A phenylalanine stands out from a helix of the target, offering a flat, greasy ring for a binder to cover. The target is large ribosomal subunit protein uL29, from the Bacteroidota/Chlorobiota group, and the binder is a 92-residue minibinder with four helices. All structures and binding effects here are computed, not measured, and may be mistaken.

Target sequence: MKPSKPADLRHLTDAELEQQMKDNESSLVDMQFNLAVGTLENPSAIPILKRDIARMKTILNERSRSGEVV

Starting binder: SAAEFMRELARRHPEYRPYYEEIQRIVLDSLAEAAAAADAGDDGEAAWRAIFERDARDIRRVIRRLLRALPPELRRAFRRAVRRAQRRVRRQ

Do A35D, A38D and Q86R together weaken the binder's interaction with the target?

No, the predicted interaction is essentially unaffected, and the starting design stays. On the binder's fourth helix, Arg86 does what glutamine did, hydrogen bonding to the backbone of the target's Val37 and resting against its Thr39. Both side chains are long hydrogen bond donors, which may make them interchangeable. Neither new aspartate on the second helix finds a firm partner.

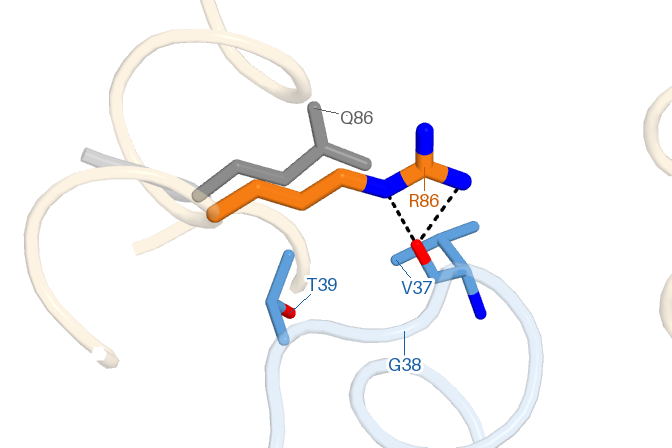
Q86R beside the target's Val37, Gly38 and Thr39, with the old side chain gray, the new one orange and target residues blue. Dashes in these pictures mark polar contacts in a single prediction; only those that persist from model to model count as bonds in the text.

Do A38D and I63L hurt or help binding?

Neither, by prediction, so both are left behind. This time the binder's Asp38 forms a salt bridge with the target's Arg51, which alanine only brushed, yet no benefit shows. On the third helix, Leu63 covers the target's Phe33 as the similarly sized isoleucine did.

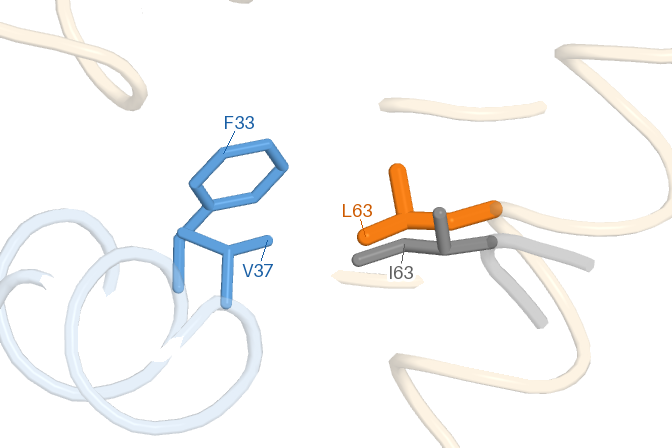
I63L near the target's Phe33 and Val37.

If I order the W48V, F52M mutant, should I expect better or worse binding than from the best design so far?

Better; predicted binding improves, and both substitutions are carried forward. Two aromatics on the binder's third helix become slimmer hydrophobics. Val48 keeps tryptophan's contact with the target's Pro47, while Met52 keeps the target's Ile46 and reaches Leu35 in place of Pro47. The binder's Ser30 and Asp55 lose their polar bonds to the target's Lys50, so a closer nonpolar fit may matter more here, though neither substitution is tested alone.

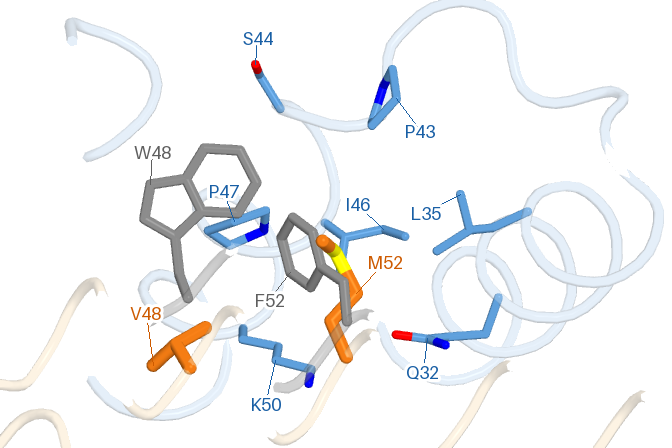
F52M and W48V near the target's Leu35, Ile46 and Pro47.

Is the interaction weakened by S30W, L31W and V82W?

Yes, it weakens in the model, and the mutant is dropped. The binder's Trp30 reaches the target's Leu28 and Lys50, but Trp31 gives up leucine's hold on those same residues, keeping Ile53 and adding Lys57. The binder's Trp82 stays against the target's Val37 and adds a hydrogen bond to its backbone. The contacts do not explain the loss, though so many large rings may be hard to accommodate.

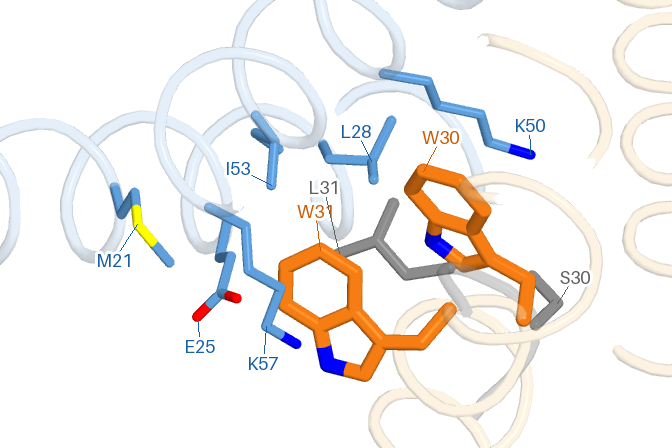
L31W and S30W near the target's Leu28, Lys50, Ile53 and Lys57.

Do F5H, A35E and P71S help or hurt?

They help, according to the prediction, and this mutant becomes the best design so far. The binder's Ala35 only grazed the target's Ala54, whereas the longer, negatively charged Glu35 lies along the target's Lys57 and forms a salt bridge with it. That is a plausible source of the gain. Binder positions 5 and 71 make no lasting target contact before or after, but could contribute through the fold.

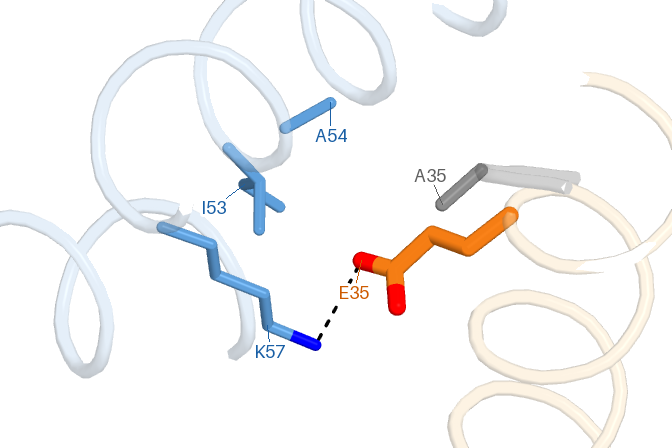
A35E beside the target's Ile53, Ala54 and Lys57.

Would an I63V, Q86F mutant bind better or worse than the best design so far?

Neither; predicted binding is about the same, and it is not kept. The binder's smaller Val63 still meets the target's Phe33. Phe86 has no side-chain donor, so it loses glutamine's hydrogen bond to the backbone of the target's Val37 and only skims the Gly38 and Thr39 loop. That bond appears dispensable.

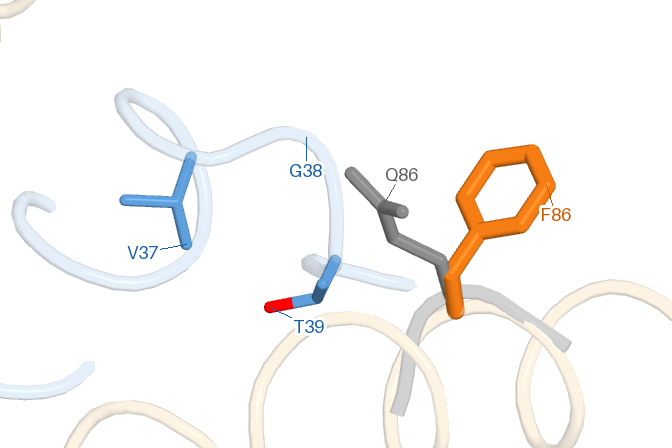
Q86F beside the target's Val37, Gly38 and Thr39.

Does combining A2I, R7F and Y20D weaken the interaction?

Yes, the modelled interaction is weaker, so the design stays as it was. On the binder's first helix, Phe7 cannot replace arginine's salt bridge with the target's Asp30. On the second, the short, charged Asp20 abandons tyrosine's nonpolar contact with the target's Val29. The binder's Ile2 still touches the target's Phe33, but neighboring Ala3 loses its backbone hydrogen bond to the target's Asn34. Any of these losses could matter.

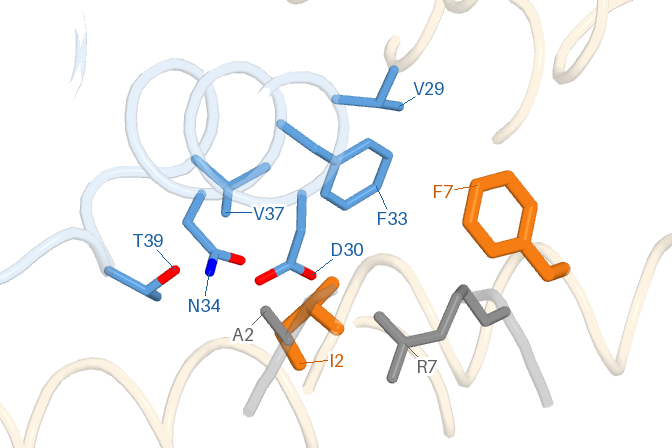
A2I and R7F near the target's Asp30, Phe33 and Asn34.

Is binding hurt or helped by M6F with I59K?

Hurt, and the predicted loss is large, so the pair is discarded. The binder's Ile59 lay against the target's Gln32 and Ala36. Lys59 hydrogen bonds to Gln32 but leaves Ala36, bringing a charge into a largely nonpolar patch. The binder's Phe6 meets the target's Phe33 as methionine did, though with a stiffer side chain. Binder residues 31, 48 and 52 also lose hydrophobic contacts, suggesting a wider disturbance.

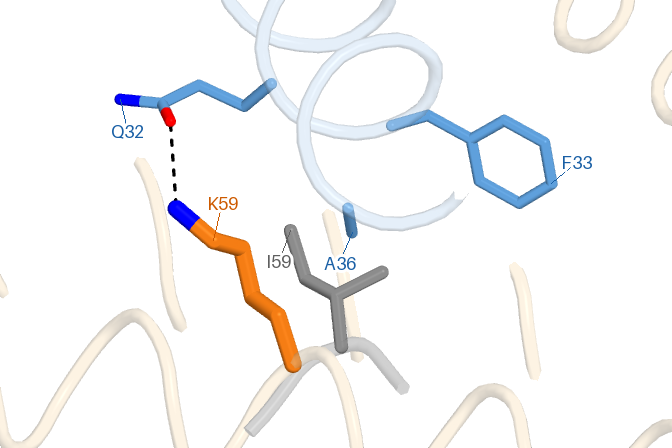
I59K beside the target's Gln32, Phe33 and Ala36.

Should I expect a V48Y, V89A mutant to bind better or worse than the best design so far?

Neither, as the prediction hardly moves, and both valines stay. The binder's Tyr48 sits only loosely by the target's Pro47, while Ala89, on the fourth helix, still reaches the target's Thr39. The salt bridge from the binder's Glu35 to the target's Lys57 disappears, which casts some doubt on its importance.

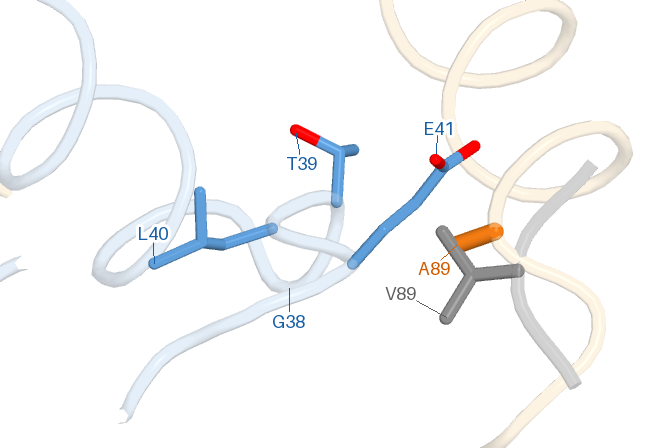
V89A beside the target's loop from Gly38 to Glu41.

Do Q86E and R91H weaken the interaction?

No, the computed interaction is essentially unchanged, and neither is adopted. The binder's Glu86 keeps glutamine's contact with the target's Thr39, but a carboxylate cannot donate a hydrogen bond to the backbone of the target's Val37. Again that bond seems optional. The binder's His91 gives up only arginine's glancing touch on the target's Gly38.

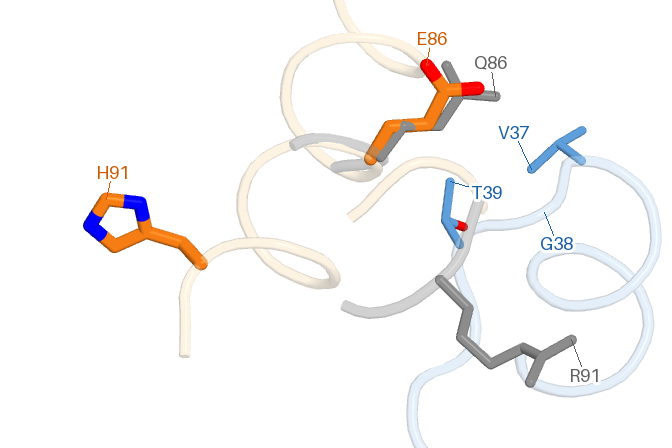
Q86E and R91H near the target's Val37, Gly38 and Thr39.

Do I23A and V82T hurt or help?

They hurt predicted binding and are set aside. On the binder's second helix, Ala23 is too short to cover the target's Phe33 as isoleucine did. On the fourth, Thr82 swaps one of valine's methyl groups for a hydroxyl and loosens against the target's Val37. Thinner hydrophobic cover is the likely cost, although the two effects cannot be separated.

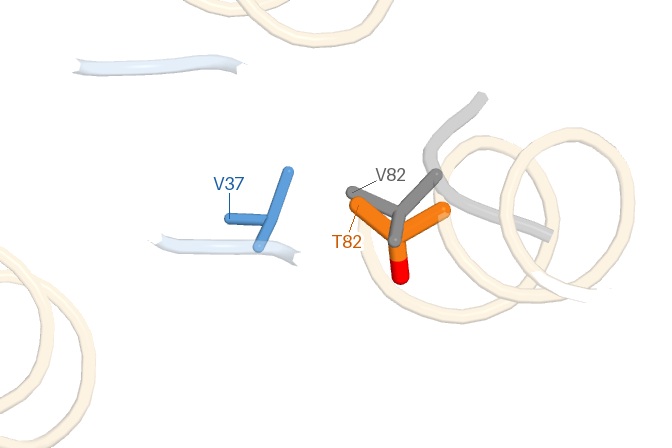
V82T beside the target's Val37.

If I order the M6H, I23V, L28M mutant, will it bind better or worse than the best design so far?

Neither; it is expected to bind about as well, and is not carried forward. The binder's His6 keeps methionine's contact with the target's Phe33, and Met28 keeps leucine's contact with the target's Glu25. The binder's Val23 only brushes Phe33, so some loosening there seems tolerable, perhaps because the binder's Ile59 now touches the ring too.

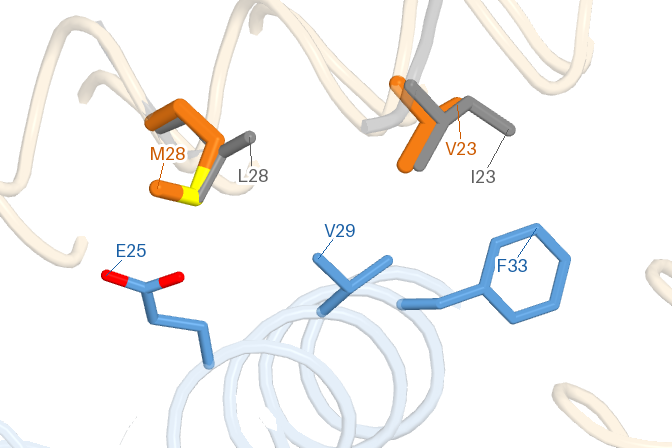
I23V and L28M near the target's Glu25, Val29 and Phe33.

Does the pairing of A2L and E35D weaken the interaction?

Yes, the prediction is for weaker binding, so both are rejected. The binder's Asp35 has glutamate's charge but a shorter reach, and it loses the target's Lys57. The binder's Leu2 adds the target's Val37 to its contact with Phe33, but Ala3 beside it loses both Phe33 and the backbone hydrogen bond to the target's Asn34. That bond also vanished in the A2I mutant, hinting that bulk here shifts the first helix.

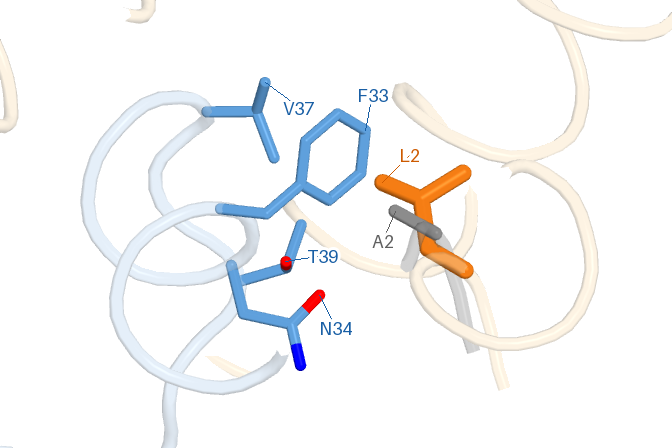
A2L near the target's Phe33, Asn34 and Val37.

Do V82L and V89K help or hurt binding?

Neither in the model, and the best design so far stands. The binder's Leu82 preserves valine's nonpolar contact with the target's Val37. Lys89 keeps the target's Thr39, reaches Glu41 and hydrogen bonds to the backbone of Gly38. These additions bring no evident gain, possibly because water competes for polar groups on that loop.

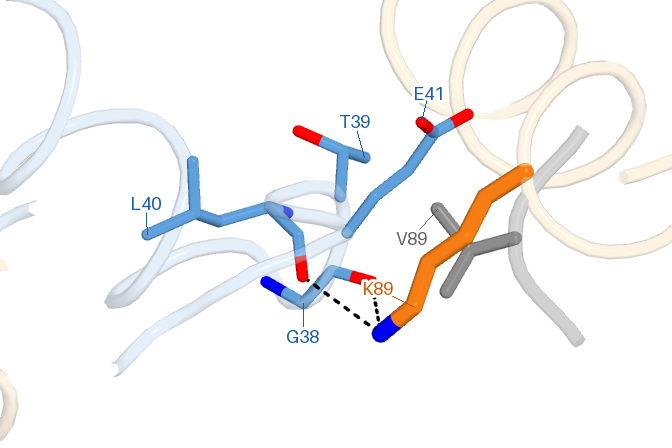
V89K beside the target's Gly38, Thr39 and Glu41.

Would a D29G, D43G mutant bind better or worse than the best design so far?

Better; computed binding improves, and both glycines are kept. Neither binder position, 29 in the second helix or 43 in a loop, holds the target before or after, so direct contacts do not explain the result. Elsewhere, the binder's Met52 gains a backbone hydrogen bond with the target's Gln32, and the binder's Leu28 and Ala56 meet the target's Val29 and Leu35, respectively. Less negative charge or a slightly resettled fold might be responsible.

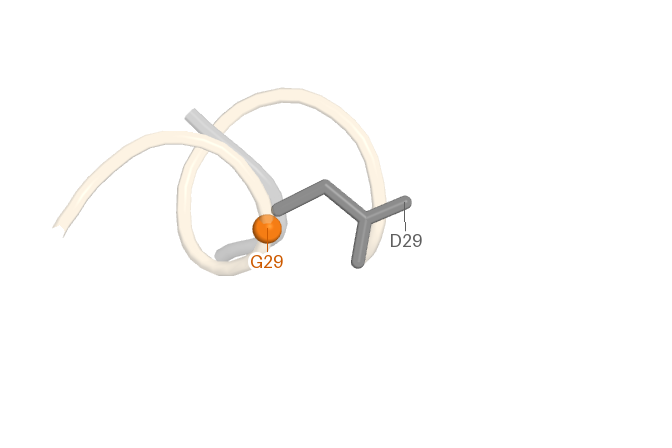
D29G, with no target residue close enough to be drawn.

Is the interaction weakened by R7Q, Q24R and V82R?

Yes, it is predicted to weaken, and the mutant is dropped. The binder's neutral Gln7 reduces the salt bridge with the target's Asp30 to a hydrogen bond. The binder's Arg24 and Arg82 still lie against the target's Val29 and Val37, respectively, but place charges beside nonpolar side chains. Either the lost charge pairing or the added charges could account for the decline.

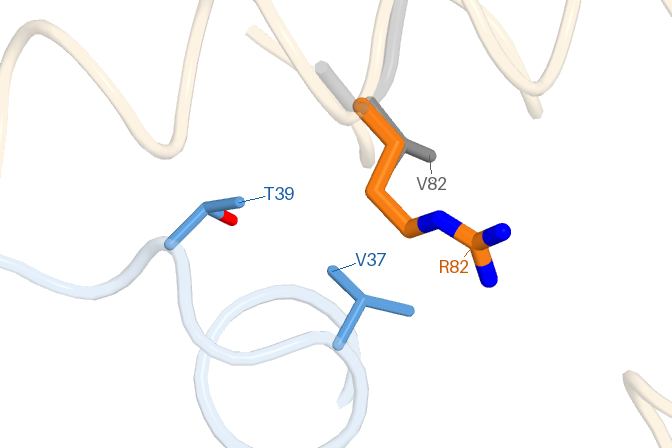
V82R near the target's Val37 and Thr39.

Do A34L and V48A hurt or help?

They hurt, with a large predicted drop, and are not kept. The binder's Ala48 no longer reaches the target's Pro47, while Leu34 adds bulk where alanine already touched the target's Lys50. Since the loosely fitting Tyr48 was tolerated, losing Pro47 may not be the whole story; an empty space at 48 or crowding at 34 could contribute.

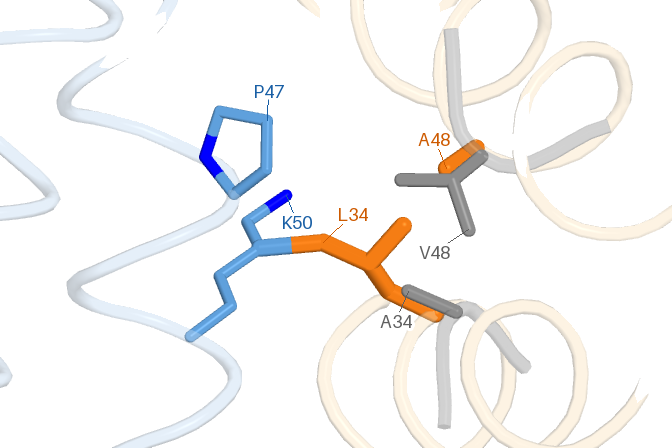
A34L and V48A near the target's Pro47 and Lys50.

Should I expect an S1Y, M6F mutant to bind better or worse than the best design so far?

Worse; predicted binding falls sharply, so neither is adopted. The binder's Tyr1 loses only serine's faint touch on the target's Asn34. Phe6 still meets the target's Phe33, but the binder's Tyr20 leaves the target's Val29 and Met52 loses its backbone hydrogen bond. Both mutants carrying M6F fare very poorly, while the smaller histidine was tolerated. Crowding is a reasonable suspicion, although M6F never appears alone.

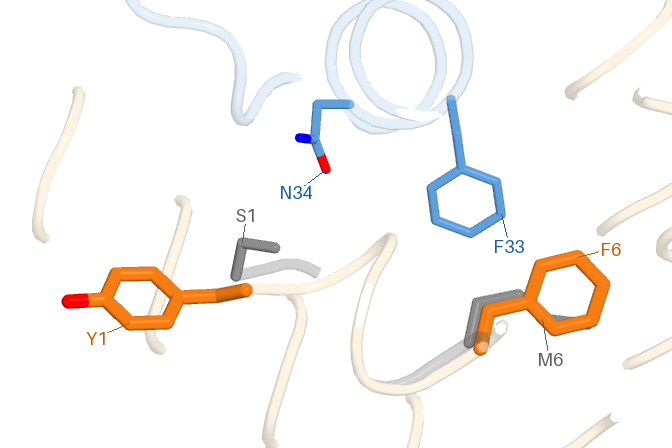
M6F and S1Y near the target's Phe33 and Asn34.

The best design overall carries F5H, D29G, A35E, D43G, W48V, F52M and P71S. It is predicted to bind far better than the starting design, with a confidently modelled interface.

Final binder: SAAEHMRELARRHPEYRPYYEEIQRIVLGSLAEAEAAADAGDGGEAAVRAIMERDARDIRRVIRRLLRALSPELRRAFRRAVRRAQRRVRRQ

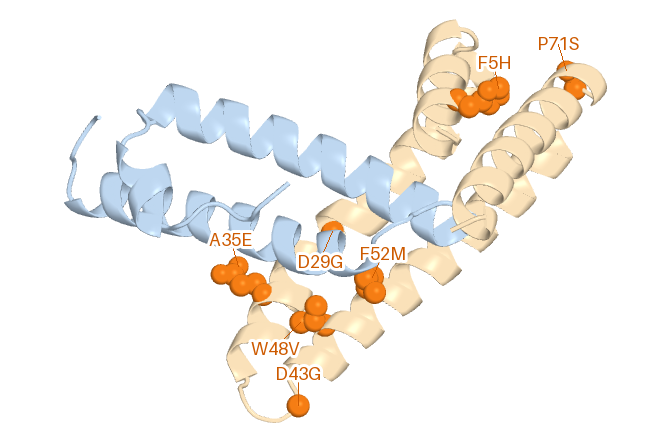
The whole final complex, with the target pale blue, the binder pale orange and side chains that differ from the start as orange spheres.

What does this target want from a binder?

The predictions favor a close hydrophobic collar around the target's Phe33, supplied by the binder's Ala2, Ala3, Met6, Ile23, Ile63 and Phe78. They also favor nonpolar binder side chains along the neighboring surface: Ile59 against the target's Gln32 and Ala36, valine or leucine at 82 against its Val37, Leu31 against its Leu28, and Val48 and Met52 over its Pro47, Ile46 and Leu35.

Among charged binder residues, they favor Arg7 opposite the target's Asp30 and, more tentatively, Glu35, whose salt bridge to the target's Lys57 is absent from the final model. Binder positions 86 and 89 accept varied side chains, and glycines at 29 and 43 are favored together despite making no steady contact.

Because every mutant combines substitutions, the warnings are inferences. The predictions argue against added bulk at binder positions 2, 31 and 34, phenylalanine at 6, alanine at 23 or 48, and charge at 20, 59 or 82.